Antibody Fv design against an AlpA family transcriptional regulator

The target is an AlpA family transcriptional regulator, or possibly one domain of it: MNDLMTLADIAIMNKCSERHARDVLVKLPGFPGEAPTSTPRNRLWLRSEVRAFIHRKPAQITHIRLKAA

The starting Fv, numbered sequentially along each chain: VH: QVQLQQSGPGLVKPSQTLSLTCGISGDSITTISYYWNWLRQSPSRGLEWLGRTLYVSEWFNDYAVSMKSRITINPDTSRNQFSLQLNSVTPEDTAVYYCARFETDPNGGGLDNFDVWGRGTLVTVSS VL: QSVLTQPPSASGTPGQRVTISCSGSSSNIGSSSVNWYQQVPGKPPKLLIYYNNKRASGVSDRFSGSKSGTSASLAISGLQSEDEADYYCEADDSSLSGDVFGGGTKLTVL

A model of the two together, with the target as the first chain:
Amino acid sequence: MNDLMTLADIAIMNKCSERHARDVLVKLPGFPGEAPTSTPRNRLWLRSEVRAFIHRKPAQITHIRLKAA
Amino acid sequence: QVQLQQSGPGLVKPSQTLSLTCGISGDSITTISYYWNWLRQSPSRGLEWLGRTLYVSEWFNDYAVSMKSRITINPDTSRNQFSLQLNSVTPEDTAVYYCARFETDPNGGGLDNFDVWGRGTLVTVSS
Amino acid sequence: QSVLTQPPSASGTPGQRVTISCSGSSSNIGSSSVNWYQQVPGKPPKLLIYYNNKRASGVSDRFSGSKSGTSASLAISGLQSEDEADYYCEADDSSLSGDVFGGGTKLTVL
Repeated sequence: MNDLMTLADIAIMNKCSERHARDVLVKLPGFPGEAPTSTPRNRLWLRSEVRAFIHRKPAQITHIRLKAA
Repeated sequence: QVQLQQSGPGLVKPSQTLSLTCGISGDSITTISYYWNWLRQSPSRGLEWLGRTLYVSEWFNDYAVSMKSRITINPDTSRNQFSLQLNSVTPEDTAVYYCARFETDPNGGGLDNFDVWGRGTLVTVSS
Repeated sequence: QSVLTQPPSASGTPGQRVTISCSGSSSNIGSSSVNWYQQVPGKPPKLLIYYNNKRASGVSDRFSGSKSGTSASLAISGLQSEDEADYYCEADDSSLSGDVFGGGTKLTVL
């Protein structure tokens, strides 16, 4: 089922804190946009899109500290 | 080793602007997963979070609801520092002001805390 | 007025166990982890307990933390004179989009 994910669900999938998911992960370049049913009080993403972003490679992109140039 | 160095005047007249600066050594202000915060502490209010700035491809600021009409936090990447401006101060703004780094939990290690603090700056608002 | 509620003071004699409570709501303690900070007079706060019950590096095992529902507790066993300090709880608050602190508890060792 291609269901919807909350920030808490994304944090569990990415194995990070909800605060990290809220403030960093979902703001990273390439992170999918919110689902059409998303609202400010109940922010939602499509599970398939989030899964594709997080599992794109066994890379550091979701668990690393990045520095801007 | 990351260190925070605070600077700024310790005396401000009522209705003026309080301005403080926090310099960062040992890390970059643009390191993802770090928030750069201002807090304050007074006998009447205890420890109070004022606001933060963080960089994730662009700058994001969050301010305490009680402060957001008067507060500005400005990052300066070229100097690796961030500032606090608090407008229209009154004697109730007298406090020890702290800058602090907050580390988010990117790896499920149980972080999410204020891990590095400046030494504090007493700011007295008095005529 | 602090968002998280702590008793303003606590006391004990050397060797005793003291607990300090921290009460919040579903938007903060109920949905995020709780940290505790110790502050000795004249110094900045120092991280004591994070993620509800984990001790920071160098913190004695006499300190322990717990969380249940919308409340948290810091316990200090084998109380010593150097434990005399102010103690603050802290959590993220989703409704305020920021960090909230307790009002602090001044611990006196009698």

All structures and binding effects here are model predictions, not experimental findings.

Trial 1 changes N to S at position H:107, and predicted binding is flat against the baseline, the best design so far. (H: and L: mark the binder's heavy and light chains; unprefixed residues are the target's.) This CDR-H3 asparagine only grazes K15, and serine grazes K15 and C16, so little seems to be at stake. The edit is dropped.

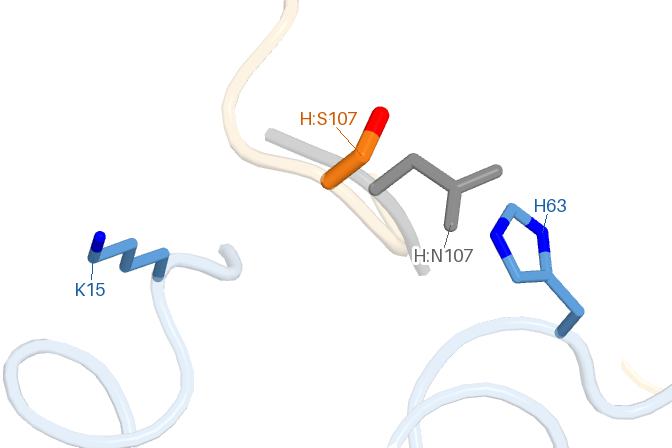
N to S at H:107 near K15 and H63, with the old side chain gray, the new one orange and target residues blue. Here and below, any dashes link polar atoms that lie close in one sampled model; the text goes by what most predictions agree on, which may be fewer bonds.

In trial 2, the prediction for I to T at position H:32 is level with the baseline. Both side chains sit in CDR-H1 at the edge of V24, probably too loosely for the added polarity to matter. Isoleucine stays.

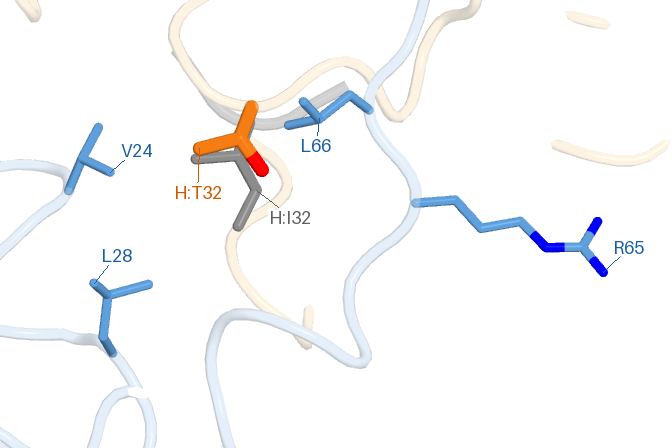
I to T at H:32, with V24, L28, R65 and L66.

Trial 3 introduces Y to K at position H:35 and D to G at H:112, which together are expected to lower binding. H:Y35 lies against R19 and D23 and hydrogen-bonds to D23, while H:D112 hydrogen-bonds to S17 and rests on R19. The variant cannot be docked with confidence. Removing an acid and adding a base plausibly suits R19 poorly, and neither edit is kept.

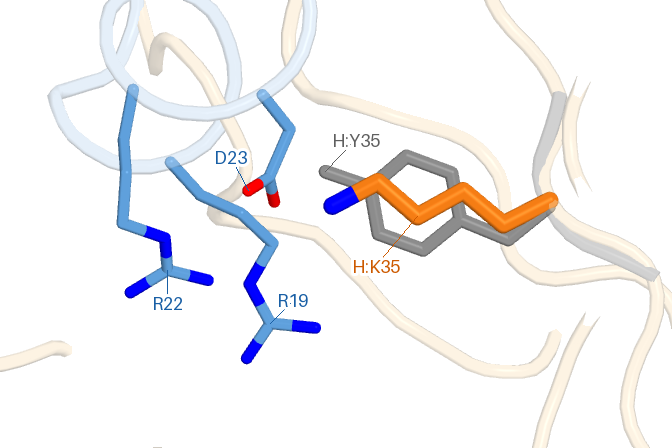
Y to K at H:35, laid onto the earlier design's pose, with R19, R22 and D23.

Trial 4, S to D at position H:28, appears to have no effect on modeled binding. The CDR-H1 serine makes no lasting contact, and aspartate merely brushes K67 without forming a salt bridge. The baseline stands.

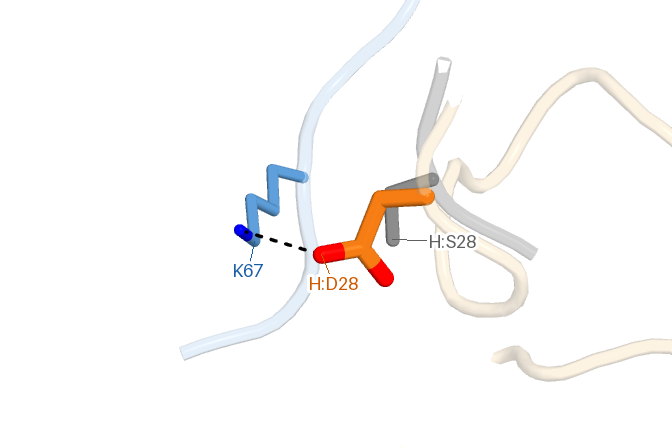
S to D at H:28, with K67.

Trial 5 combines F to Y at position H:60, F to I at H:102 and N to G at H:107, for a predicted gain in affinity. In CDR-H2, tyrosine lies against K27 as phenylalanine did. In CDR-H3, isoleucine takes over the contact with R19, glycine skims K15 and C16, and H:T104 now reaches R19 too. The smaller residues may let the loop settle better, though this trial cannot separate their effects. All three enter the baseline.

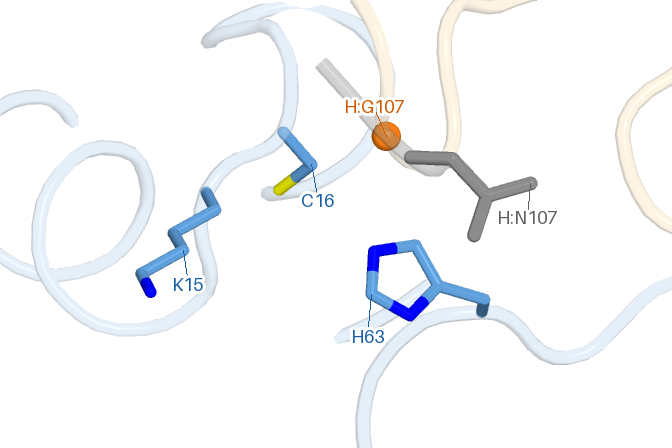
N to G at H:107, with K15, C16 and H63.

For trial 6, the model suggests that G to Q at position H:107 with D to Y at H:112 greatly loosens binding. Glycine had only a marginal contact, but H:D112 held S17 and R19, and no reliable pose remains. Aspartate is a good hydrogen-bond acceptor beside a positive charge, so its loss is the likelier cause, though unproven. Both edits are discarded.

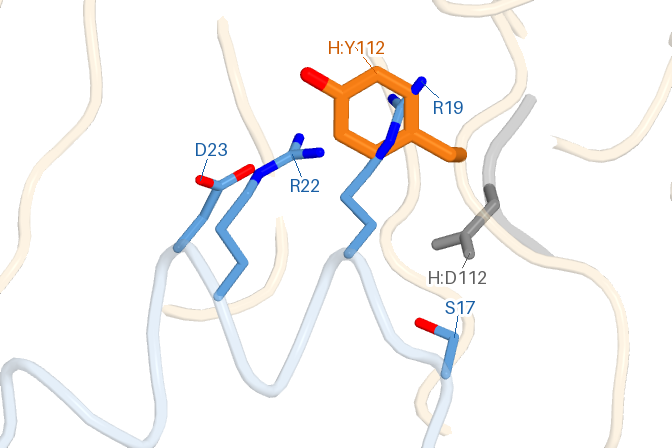
D to Y at H:112, laid onto the earlier design's pose, with S17, R19, R22 and D23.

Trial 7 makes Y to I at position H:34 and P to S at H:106, and predicted binding is up. H:Y34 hydrogen-bonded to R65 in the starting design but has no stable contact in this baseline, and isoleucine just brushes R65. Serine keeps proline's contact with H20 and gives up the one with R65, while H:S57 comes to rest on P29. These shifts do not clearly explain the gain. The pair joins the baseline.

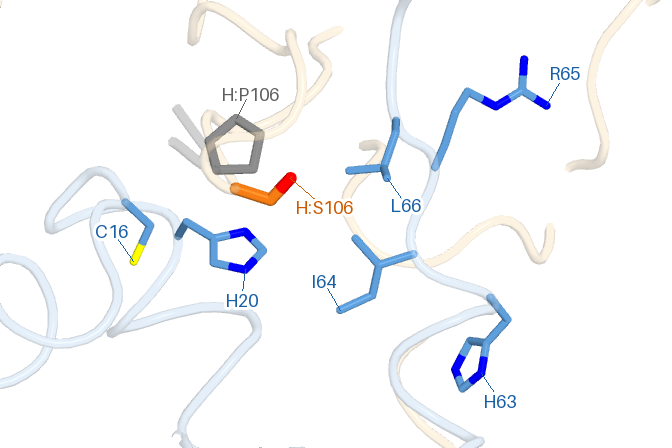
P to S at H:106, with C16, H20, H63 and R65.

In trial 8, S to K at position H:106 is computed to be on a par with the baseline. Lysine sits against H20 just as serine does, suggesting that this contact tolerates very different side chains. Serine stays.

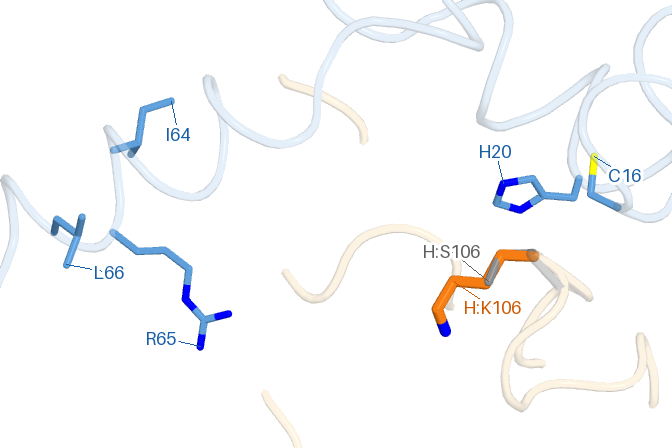
S to K at H:106, with C16, H20 and R65.

Trial 9 introduces R to W at position H:52 and D to G at L:92, which are expected to lower binding sharply. H:R52, in CDR-H2, forms a salt bridge with D23 despite sitting close to the positive R19 and R22. L:D92, in CDR-L3, touches R19 and pairs with R22. The variant has no dependable pose, perhaps through lost charge pairing or the bulk of tryptophan, and is dropped.

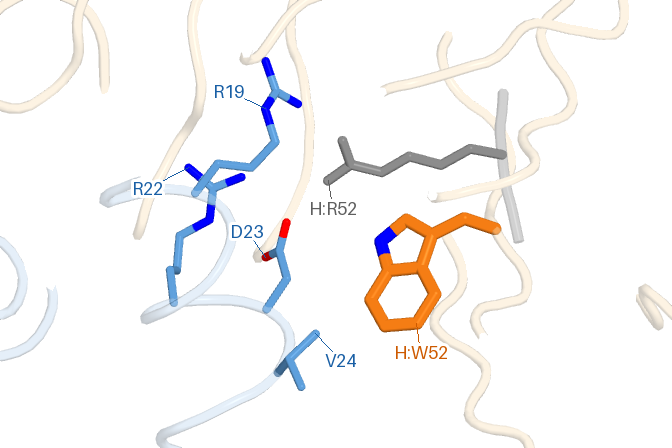
R to W at H:52, with R19, R22, D23 and V24.

Trial 10, with D to H at position H:27, T to D at H:31 and L to H at H:54, appears to leave predicted binding unchanged. The H:D27 salt bridge to R65 and the H:T31 contact with R65 both vanish. H:H54 lies on D23 as leucine did, but H:R52 loses its salt bridge there. New contacts from H:I32 to V24 and H:D105 to S17 may compensate. None of the edits is kept.

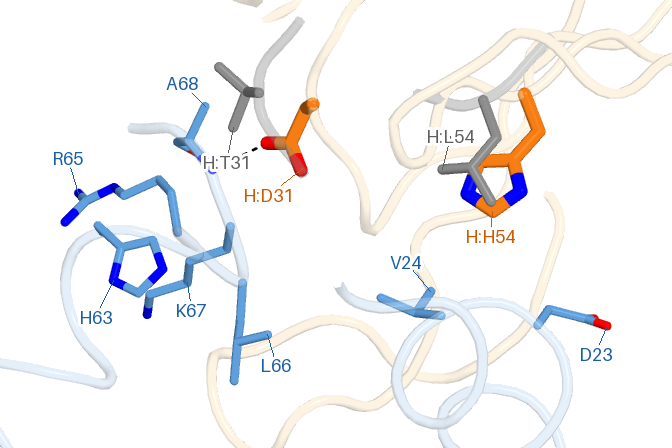
L to H at H:54 and T to D at H:31, with D23, V24, R65 and K67.

Trial 11, T to S at position H:104, gives a modeled gain in affinity. Serine keeps the hydrogen bond and close contact with H20 but no longer presses on R19. H:Y35 gains a hydrogen bond to R19, H:D105 settles against S17, and H:G108 forms a backbone hydrogen bond with K15. Removing the methyl group probably lets CDR-H3 fit more closely while preserving the useful hydroxyl. The edit carries forward.

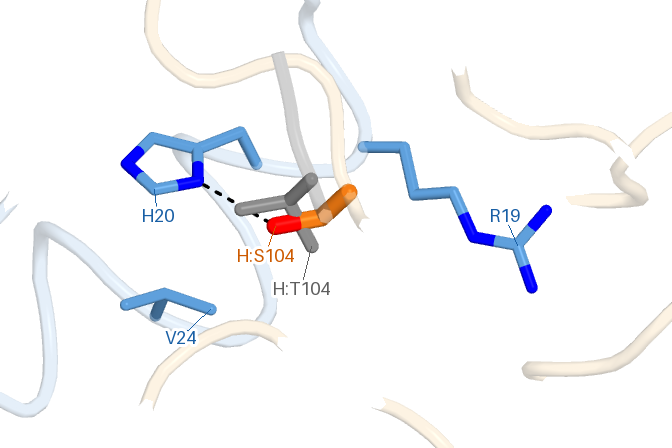
T to S at H:104, with R19, H20 and V24.

For trial 12, the model suggests that Y to K at position H:35 with Y to T at H:60 loosens binding severely. H:Y35 touched and hydrogen-bonded to both R19 and D23, and the H:Y60 ring lay against K27. No credible pose survives. Both variants carrying H:K35 lose their pose, which points to the tyrosine, although each has a second edit. The baseline stands.

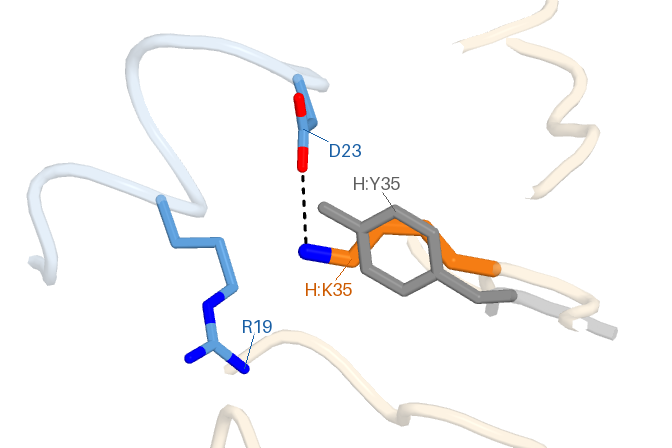
Y to K at H:35, with R19 and D23.

Trial 13 makes R to A at position H:52 and S to Q at H:57, and predicted binding is far down. Glutamine keeps the P29 contact and adds a hydrogen bond to the K27 backbone. Alanine gives up the D23 salt bridge, and the acidic H:D62 now sits close to D23. R19 also loses its hydrogen bond from H:Y35 and its close packing with L:D92. The disturbance around R19 and D23 may outweigh the new bond. Both edits are dropped.

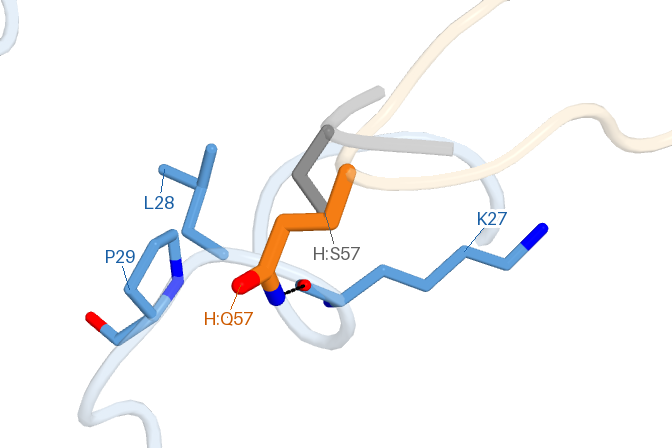
S to Q at H:57, with K27, L28 and P29.

In trial 14, the prediction for D to I at position H:27 matches the baseline. Aspartate no longer has a steady contact in this design, and isoleucine finds none, so the earlier salt bridge to R65 looks incidental. Aspartate stays.

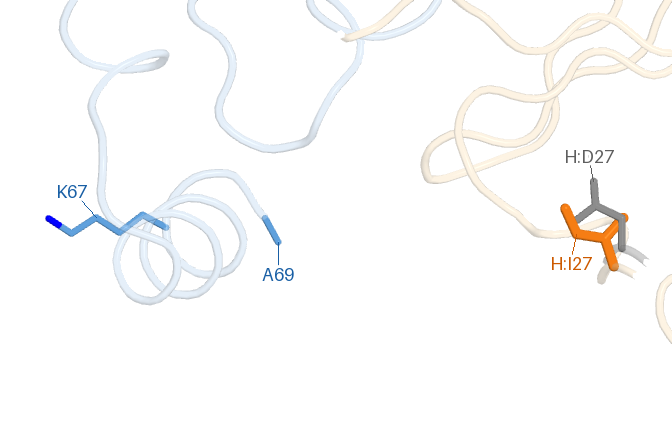
D to I at H:27, with K67 and A69.

Trial 15 introduces R to S at position H:52 and G to L at H:107, which are expected to leave binding intact. Again the D23 salt bridge goes and H:D62 lies near D23. Leucine trades glycine's faint contacts with K15 and C16 for packing on H63, which may offset the loss. Arginine is therefore not indispensable, and the missing bridge alone seems insufficient to explain trials 9 and 13. Neither edit is kept.

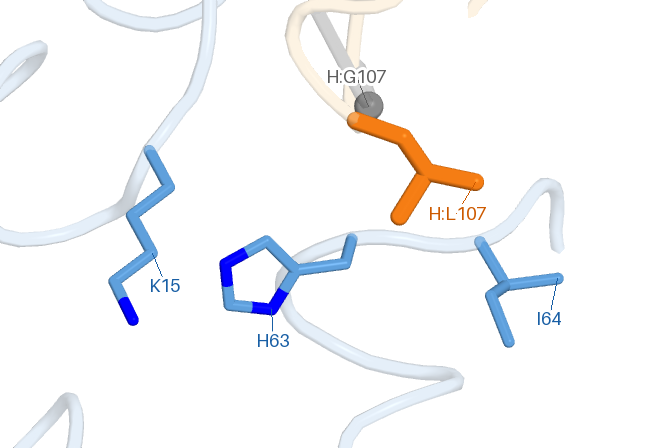
G to L at H:107, with K15, H63 and I64.

Trial 16, S to G at position H:33 with G to V at H:109, appears to improve modeled binding. Serine grazed H20 and V24, and glycine grazes only V24. Neither residue at H:109 holds a contact with the target. The contacts do not explain the gain, which may come from the shapes of CDR-H1 and CDR-H3. Both edits enter the baseline.

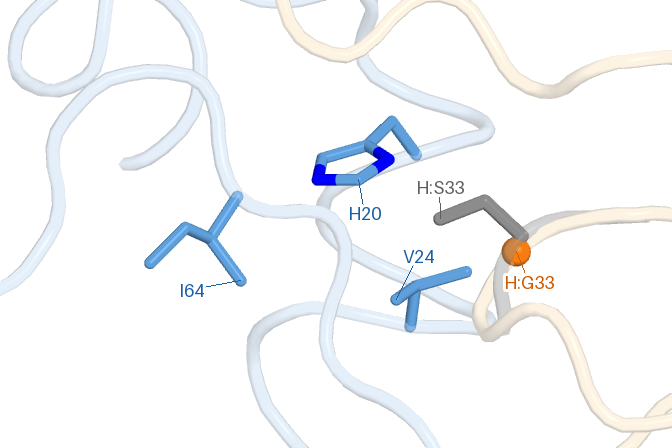
S to G at H:33, with H20, V24 and I64.

Trial 17, I to F at position H:102, brings a predicted loss in affinity. Both residues rest on R19, but with phenylalanine H:Y35 loses its hydrogen bond to R19 and gains a contact with V24. The larger ring probably disturbs that arrangement. This reversal isolates one edit from trial 5 and supports isoleucine, which stays.

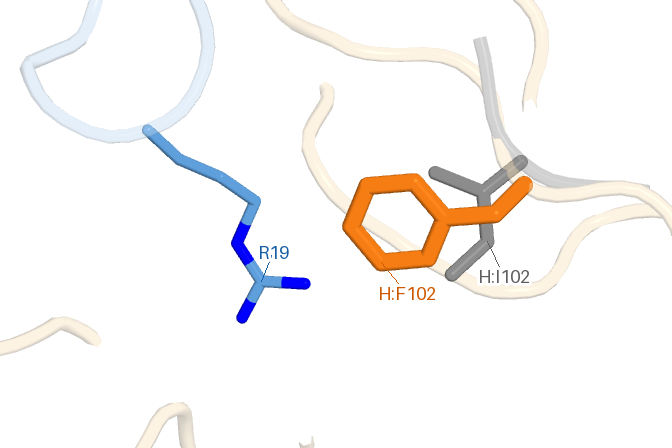
I to F at H:102, with R19.

The best design is that of trial 16, predicted to bind far better than the start and with a confidently modeled interface. It carries H:G33, H:I34, H:Y60, H:I102, H:S104, H:S106, H:G107 and H:V109: VH: QVQLQQSGPGLVKPSQTLSLTCGISGDSITTIGIYWNWLRQSPSRGLEWLGRTLYVSEWYNDYAVSMKSRITINPDTSRNQFSLQLNSVTPEDTAVYYCARIESDSGGVGLDNFDVWGRGTLVTVSS VL: QSVLTQPPSASGTPGQRVTISCSGSSSNIGSSSVNWYQQVPGKPPKLLIYYNNKRASGVSDRFSGSKSGTSASLAISGLQSEDEADYYCEADDSSLSGDVFGGGTKLTVL

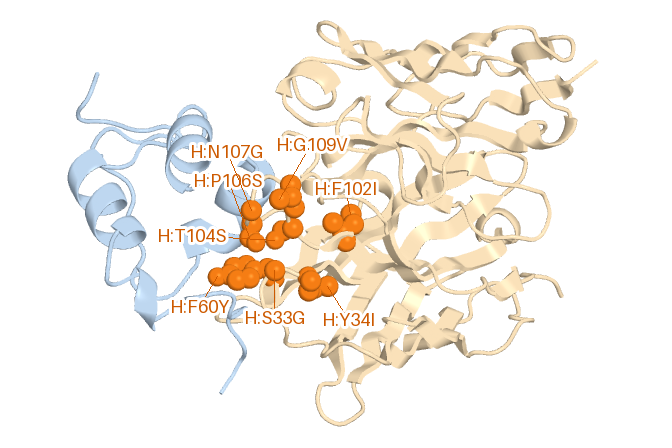
The final complex, with the target pale blue, the binder pale orange and side chains that differ from the start as orange spheres.

The predictions favor a binder built around the helical target residues R19, H20, R22 and D23. Tyrosine at H:35 hydrogen-bonds to R19 and D23. Acids at L:92 and L:99 pair with R19, L:D92 also pairs with R22, and H:D112 links S17 and R19. Next to them, modest size is preferred: isoleucine over phenylalanine at H:102, and serine over threonine at H:104, where the hydroxyl binds H20. The backbones of H:D105 and H:G108 secure S17 and K15.

To one side, H:V56 supplies a hydrophobic contact with V24, K27 and L28, and the ring at H:60 lies along K27. Arginine at H:52 is the safer choice opposite D23, although serine is tolerated alongside H:L107. H:106 and the CDR-H1 positions H:27, H:28 and H:32 look permissive, and contacts with R65 come and go.

The predictions argue against crowding R19, placing lysine at H:35, or removing the acids at H:112 and L:92, though the evidence on lysine and the acids comes only from paired edits.